# Antibody mutations at the surface of an Enterococcus Aha1-like protein

The target is the Enterococcus Activator of Hsp90 ATPase homologue 1/2-like C-terminal domain-containing protein.

Target sequence: MKLYHQENKIFFQQELVIHTSVSKVWQLLTTTEGLAKWFPELDAEHLTEKNVLTFKADGFKAEMDVLAYDKPTYFKLMWDSGEISFRLKENIPNETNLDFLEILPDSFPNLYQDIAGWHYELRRLKGAAEGKEVIFTADCIKQKAEEMRRMMEEQRKLDK

Starting antibody Fv, numbered sequentially along each chain: VH: QVQLVQSGAEVKKPGASVKVSCKVSGYTFTDYTIHWVRQAPGKGLEWMGGFNPLSGKSIYAQKFQGRVTMTEDTSTDTAYMELSSLRSEDTAVYYCATIDYDGYSPYSLGPWGRGTLVTVSS VL: QSALTQPPSASGSPGQSVTISCTGTSSRLFKFGSYSWYQQHPGKAPKLMIYEDSKRPSGVPDRFSGSKSGNTASLTVSGLQAEDEADYYCSSVFWFFPVVVFGTGTKVTVL

Predicted starting complex, target first:
């Protein structure tokens, strides 16, 4: 995991090894049925016709523009005022390396909670791909977000 | 000190549109998202949506999709909310409010404008 | 209607405590949401009393306290005073987006 600040932006990078095919990870990222297994608020109904992924929850709906779609290796989209990307490489059969990158402006709302949320959602993605249940609590998100905030404060002190 | 100054009260007929303004002073305009919240007489607060100056995109509550447009003019530090196809149930006080993005108080709304009464009657 | 439900009213005598509940659906977005509480006197804009579930802005007395358990947030007003008579709204903001959901509101009466 890498978390760093550059040019008024926060960068969160996470690498995971997923013990399944790249094709299955791609389906989990790019289909409504796949997303429902790890990120149920997202749907891909309009991915091909409108080039968007849709976030839906409790009377709220947002469309996120797809910035890159290179099946089955690279998927990049807007994430409110930031962006997220998934880069996949199948090293050997049924072993996929995921390189996730999130780039958020310093003024991104809920900045550290969003990054902490992605930390756990990526593990849910891995769990869904491998047939394992991943469970976390609201306290896990809160504690991880505070940990990430403290890491970033320490990095800014060292950069001075 | 951040201040939000809203346009004056409006009276509209059903089927018309209204455009409410919210002028912001005392901050760098692009450091904040402007959100719009309405309150019908004797009713609760209802979030309508917000405009993110960094992405240039609006996020709307599903109830208002297709009827609301939220914009900003950075040359005048002014946010706008336009609601079309007005009905009597759109009679409400319309507030603008900010979300502070300094990383210490995500998700809290404030400061708030004083509100703009929009009355829809035939 | 709103996915955050509050009791329509609550009351207490001066010096007593009042606790207001705010319950979301079983959605992940409420279970992991960041909760705030707003006080609104008649004819006024709302005022922030609690943010991030339990934190108080500067100038808010410590007799206002907030907590969260699962998809339920609570505001407690201890040492109840006449000026505390107002409407109170909770809100939740989703962890992934600046989406604000308000509770149904609670009218607090000081007896």
């Amino acid at each position: 995991m890498k978390l760093y600040h550059q040019e008024n932006k926060i960068f969160f990078q996470q690498e995971l090894v997923i013990h399944t095919s790249v094709s299955k990870v791609w389906q989990l990222l790019t289909t409504t049925e796949g997303l429902a297994k790890w990120f149920p608020e997202l749907d891909a109904e309009h991915l091909t016709e409108k080039n968007v992924l849709t976030f839906k929850a409790d009377g709220f709906k947002a469309e996120m523009d797809v910035l890159a779609y290179d099946k089955p290796t690279y998927f990049k989209l807007m994430w409110d005022s930031g962006e997220i990307s998934f880069r996949l490489k199948e090293n050997i059969p049924n072993e996929t390396n995921l390189d996730f990158l999130e780039i958020l402006p310093d003024s991104f709302p809920n900045l550290y909670q969003d990054i902490a949320g992605w930390h756990y959602e990526l593990r849910r993605l891995k769990g869904a791909a491998e047939g394992k249940e991943v469970i976390f609590t609201a306290d896990c998100i809160k504690q991880k977000a505070e940990e990430m905030r403290r890491m970033m404060e320490e990095q800014r002190k060292l950069d001075k | 000190q951040v201040q939000l100054v809203q346009s004056g009260a409006e009276v509209k007929k059903p089927g018309a549109s209204v455009k409410v303004s919210c002028k912001v002073s005392g901050y760098t305009f692009t450091d904040y998202t402007i959100h719009w919240v309405r309150q019908a007489p004797g009713k609760g607060l209802e979030w309508m949506g917000g405009f993110n100056p960094l992405s240039g995109k609006s996020i709307y509550a599903q109830k208002f999709q297709g009827r609301v447009t939220m914009t900003e003019d950075t040359s005048t530090d002014t946010a706008y909310m336009e609601l079309s196809s007005l009905r009597s149930e759109d009679t409400a006080v319309y507030y603008c409010a900010t979300i502070d993005y300094d990383g210490y108080s995500p998700y809290s709304l404030g400061p708030w404008g004083r509100g703009t009464l929009v009355t829809v009657s035939s | 209607q709103s996915a955050l439900t509050q009791p329509p009213s609550a009351s207490g005598s001066p010096g007593q405590s009042v606790t207001i509940s705010c319950t979301g659906t079983s959605s992940r977005l409420f279970k992991f949401g960041s909760y705030s509480w707003y006080q609104q006197h008649p004819g006024k804009a709302p005022k922030l009393m609690i943010y991030e579930d339990s934190k108080r802005p500067s100038g808010v007395p410590d007799r206002f306290s907030g907590s969260k358990s699962g998809n339920t947030a609570s505001l407690t007003v201890s040492g109840l005073q006449a000026e505390d008579e107002a409407d109170y709204y909770c809100s939740s903001v989703f962890w992934f987006f600046p989406v604000v959901v308000f509770g149904t509101g609670t009218k607090v009466t000081v007896l």

All structures and effects described here are computed, and none has been confirmed by experiment.

## The heavy-chain loops and CDR-L1

The first candidate carries heavy-chain S55L+P106D. Ser55 rests against target Ser81, and Pro106 against target Asn110. The pair is predicted to diminish binding. Leu55 only grazes target Ser107 and Asp106 finds no lasting partner, so two contacts seem to be given up for little return.

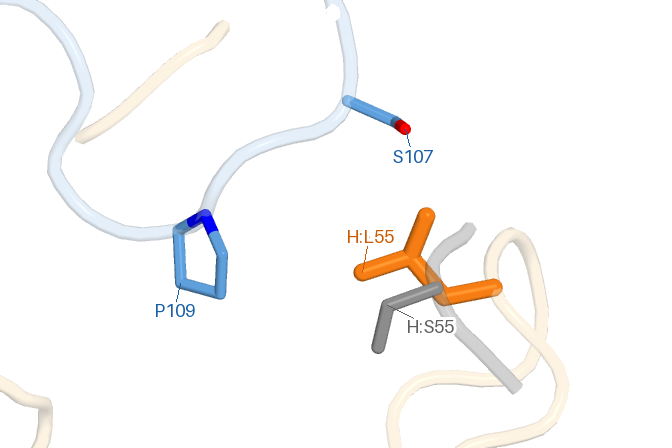
Heavy-chain S55L near target Ser107 and Pro109, with the old binder overlaid on the new pose, the old side chain gray, the new one orange and target residues blue. Dashes in these pictures mark polar contacts in a single prediction; the text counts only contacts that most of the models share.

Next comes heavy-chain Y104V with light-chain K31L. Tyr104 just reaches target Glu153, and Lys31 brushes target Ala138. This candidate is expected to be a stronger binder and becomes the current lead. Val104 makes no stable contact, while Leu31 settles against target Thr137, Ala138 and Ile141. That largely nonpolar patch plausibly suits leucine better than a charged lysine, although neither mutation is tested alone.

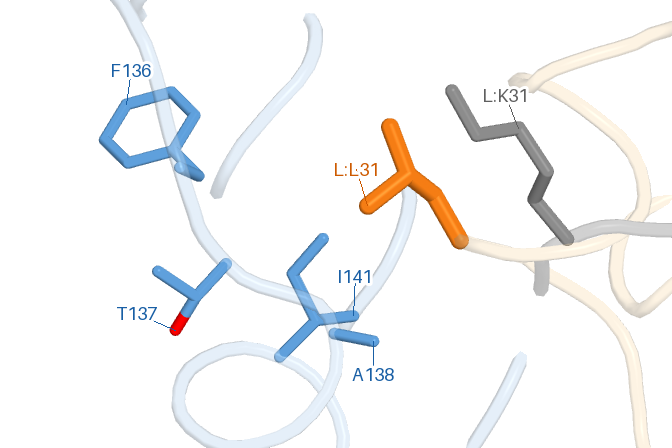
Light-chain K31L beside target Phe136, Thr137, Ala138 and Ile141.

Heavy-chain L54G+Y107G removes side chains that lie against target Ser107 and Gln113, respectively. Predicted binding is about the same, and the current lead stays. Gly107 loses touch with the target, but the Gly54 backbone forms a hydrogen bond to target Ser81, which may offset the lost packing.

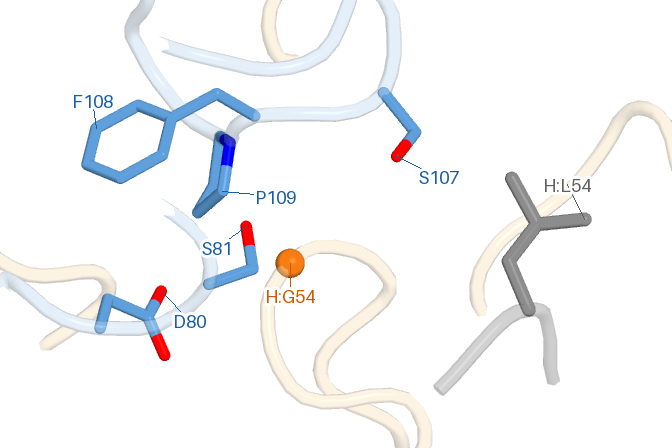
Heavy-chain L54G near target Asp80, Ser81, Ser107, Phe108 and Pro109, with the old binder overlaid on the new pose.

## CDR-L3 and the surrounding loops

Heavy-chain Y107G, again removing the contact with target Gln113, is now paired with light-chain F97Y. Phe97 sits among target Phe55, Phe60, Ala62, Met64, Trp79 and Asp80. A weaker binder is expected. Gly107 merely skims target Asn110, and Tyr97 no longer reaches target Met64 or Trp79. Since Y107G was tolerated in the previous candidate, the likelier cause is a hydroxyl group placed in a mostly hydrophobic pocket.

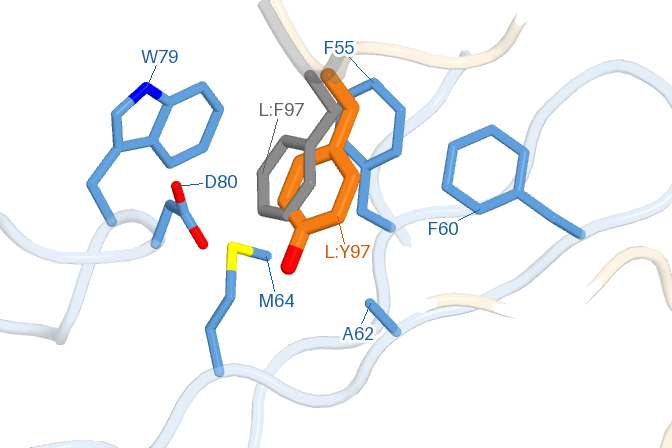
Light-chain F97Y among target Phe55, Phe60, Ala62, Met64, Trp79 and Asp80.

Heavy-chain V104I with light-chain L31F enlarges both Val104, which has no regular partner, and Leu31, which lies on target Thr137, Ala138 and Ile141. The combination is predicted to diminish binding. Ile104 reaches target Arg149, but Phe31 keeps only a glancing contact with target Ala138, and the antibody shifts on the target. The rigid ring may fit this patch poorly, though either mutation could drive the shift.

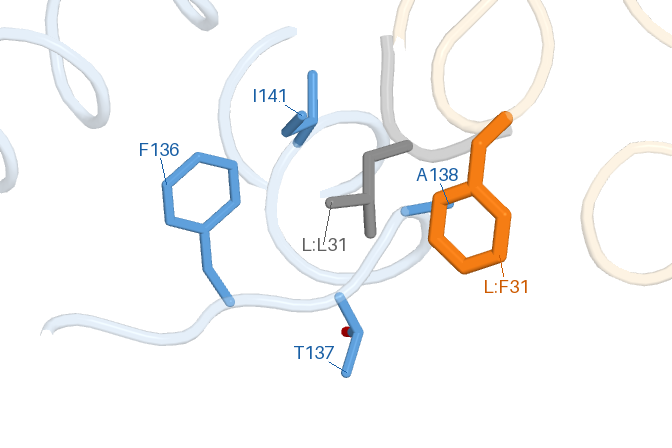
Light-chain L31F beside target Phe136, Thr137, Ala138 and Ile141.

Heavy-chain L54G returns alongside light-chain V99Y. Leu54 touches target Ser107, and Val99 touches only target Phe60. Together they are predicted to boost binding, and both pass into the current lead. Tyr99 spreads across target Phe55, Ala57, Asp58 and Phe60 and hydrogen-bonds to Asp58, while the Gly54 backbone bonds to target Ser81 and Ser107. Tyrosine seems suited to a site with both aromatic rings and an acid, but the glycine may share the credit.

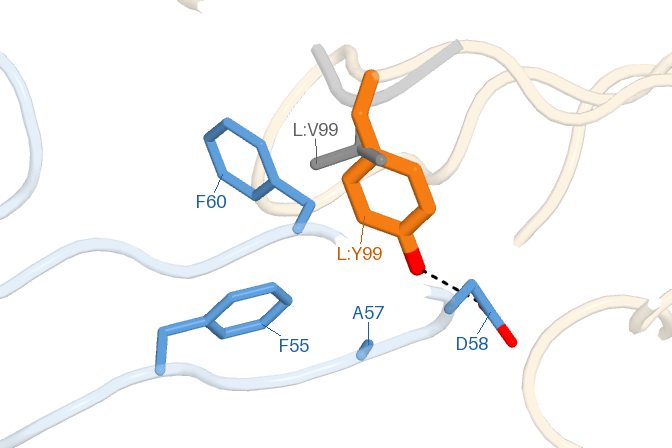
Light-chain V99Y against target Phe55, Ala57, Asp58 and Phe60.

Light-chain W95L+Y99F replaces Trp95, which contacts target Gln113, Ile141, Lys142 and Ala145, and strips the hydroxyl that links Tyr99 to target Asp58. This candidate is expected to be a much weaker binder. Leu95 retains target Gln113 and Ile141. Phe99 lies on target Phe55, Phe60 and Lys61, without the hydrogen bond. Losing that bond is a plausible cost, but the two effects cannot be separated.

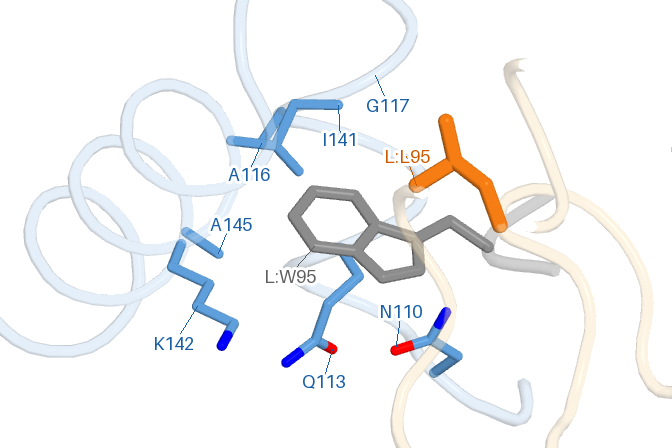
Light-chain W95L near target Asn110, Gln113, Ala116, Gly117, Ile141, Lys142 and Ala145.

## Heavy-chain position 107

In the current lead, heavy-chain Tyr107 leans on target Pro109 and Asn110 and hydrogen-bonds to the Asn110 backbone. Y107F deletes its hydroxyl. Predicted binding hardly moves, so the mutation is not kept. Phe107 lies against target Asn110 and Gln113, suggesting that the hydrogen bond is dispensable.

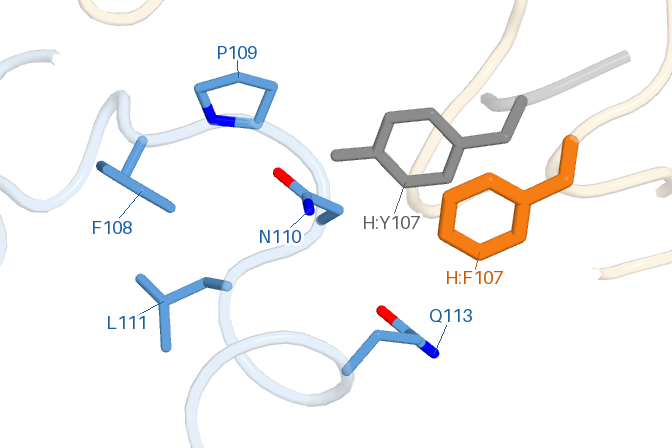
Heavy-chain Y107F beside target Phe108, Pro109, Asn110, Leu111 and Gln113.

Heavy-chain Y107R with light-chain S54D puts a positive charge in place of that same ring and a negative one at Ser54, which has no steady contact. The candidate is expected to bind much like the current lead, which is retained. Neither new residue engages the target consistently, so the charges probably matter little.

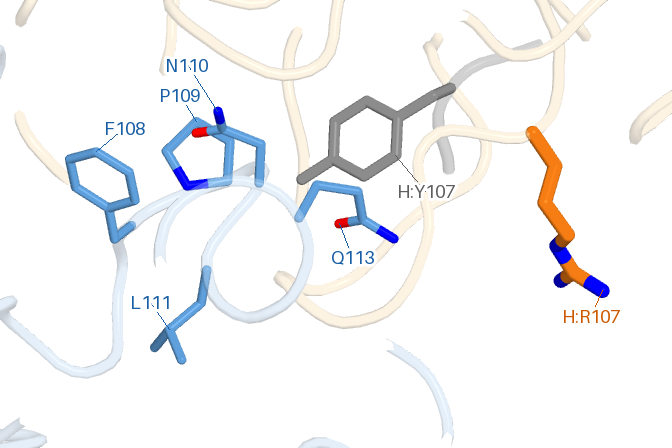
Heavy-chain Y107R beside target Phe108, Pro109, Asn110, Leu111 and Gln113.

Heavy-chain Y107G, this time alone, takes away the whole side chain facing target Pro109 and Asn110. Again the prediction is essentially unchanged, and Tyr107 stays. Gly107 makes no lasting contact, so this position appears to contribute little even when it touches the target.

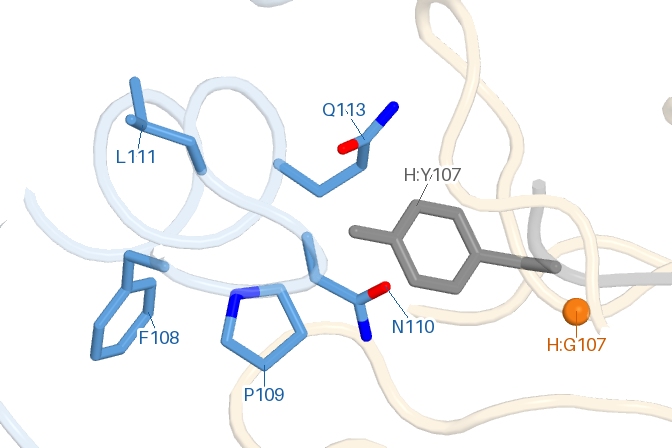
Heavy-chain Y107G beside target Phe108, Pro109, Asn110, Leu111 and Gln113.

## The light-chain aromatic residues

Light-chain F94L changes a ring that presses on target Glu41 and Phe55, in a residue whose backbone bonds to target Asn110. It is predicted to diminish binding sharply. Leu94 keeps the backbone bond but meets target Phe60 instead, the pose shifts, and light-chain Phe30 and Leu31 leave target Ala138. The ring probably helps set the orientation of the whole antibody.

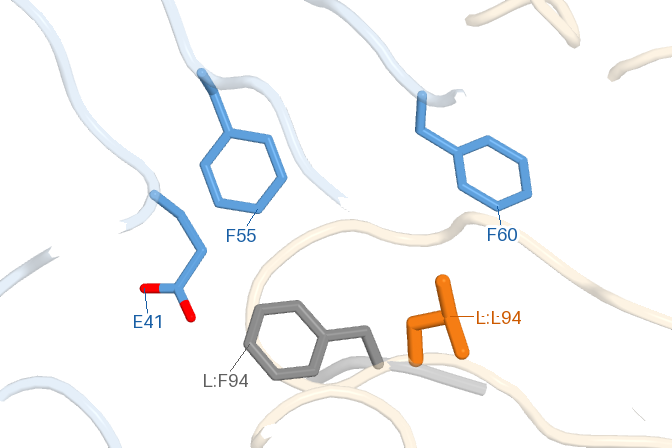
Light-chain F94L near target Glu41, Phe55 and Phe60.

Light-chain F30M+Y99A alters Phe30, which rests on target Ala138, and Tyr99, which spans target Phe55, Ala57, Asp58 and Phe60. A far weaker binder is expected. Met30 scarcely reaches target Ala138, and Ala99 keeps only target Phe60, with no bond to Asp58. Both candidates that give up Tyr99 fare badly, which points to its importance, although each carries a second mutation.

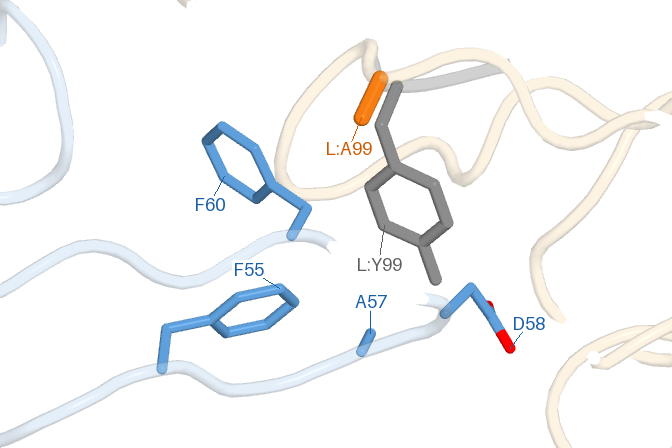
Light-chain Y99A against target Phe55, Ala57, Asp58 and Phe60.

Light-chain F96W enlarges a ring enclosed by target Phe39, Trp79, Gly117, Trp118 and Glu121. The mutation is predicted to diminish binding. Trp96 keeps those neighbors and adds target Phe55 and Asp114, while light-chain Tyr99 loses its contact with target Phe55. The bulkier indole may crowd the site, so touching more residues need not mean a better fit.

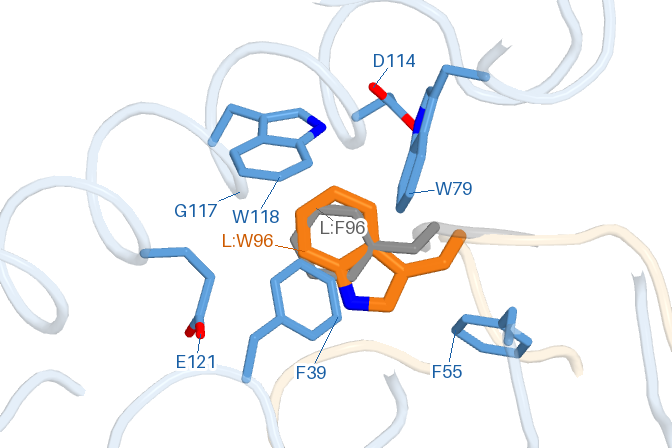
Light-chain F96W among target Phe39, Phe55, Trp79, Asp114, Gly117, Trp118 and Glu121.

Light-chain W95V shrinks the side chain lying on target Gln113, Ile141, Lys142 and Ala145. This is predicted to boost binding, and the candidate becomes the current lead. Val95 touches only target Gln113, and light-chain Leu31 picks up target Phe136. The contacts do not readily explain the gain. They do show that the tryptophan is dispensable, which suggests Y99F is the main problem in the W95L+Y99F pair, though leucine and valine may behave differently.

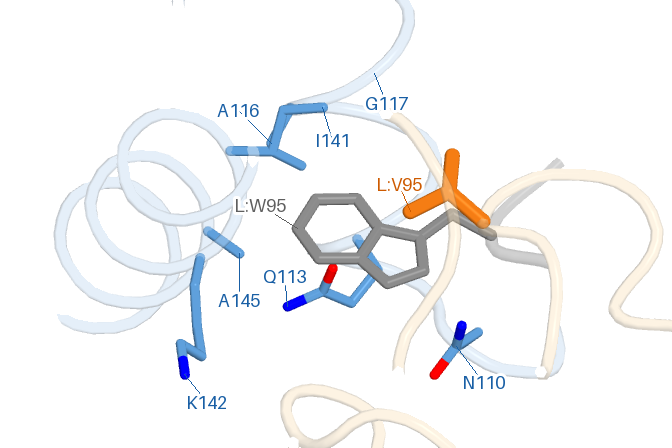
Light-chain W95V near target Asn110, Gln113, Ala116, Gly117, Ile141, Lys142 and Ala145.

## What the target wants from a binder

The best design carries heavy-chain L54G+Y104V and light-chain K31L+W95V+V99Y. It is expected to be a much stronger binder than the starting antibody, and its interface is modelled with confidence.

Final sequence: VH: QVQLVQSGAEVKKPGASVKVSCKVSGYTFTDYTIHWVRQAPGKGLEWMGGFNPGSGKSIYAQKFQGRVTMTEDTSTDTAYMELSSLRSEDTAVYYCATIDYDGVSPYSLGPWGRGTLVTVSS VL: QSALTQPPSASGSPGQSVTISCTGTSSRLFLFGSYSWYQQHPGKAPKLMIYEDSKRPSGVPDRFSGSKSGNTASLTVSGLQAEDEADYYCSSVFVFFPYVVFGTGTKVTVL

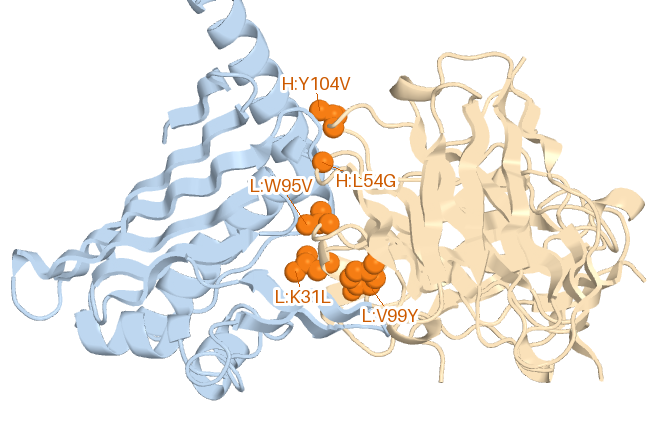
The final complex, with the target pale blue, the antibody pale orange and side chains that differ from the start as orange spheres.

The predictions favor an interface carried by light-chain CDR-L3, with Phe94, Phe96 and Phe97 filling the hydrophobic surface around target Phe39, Phe55, Phe60, Trp79 and Trp118. They favor tyrosine at light-chain 99, offering a ring to target Phe55 and Phe60 and a hydroxyl to target Asp58. Valine is preferred at light-chain 95, and leucine appears to suit light-chain 31, beside target Phe136 and Thr137. Light-chain Arg28 forms salt bridges with target Glu41 and Glu121, though no candidate tests it. Heavy-chain 107 tolerates very different side chains.

In the light chain, the predictions argue against leucine at 94 and tryptophan at 96. Less certainly, because these come from paired mutations, they also discourage a hydroxyl at 97, a ring at 31 and the loss of Tyr99.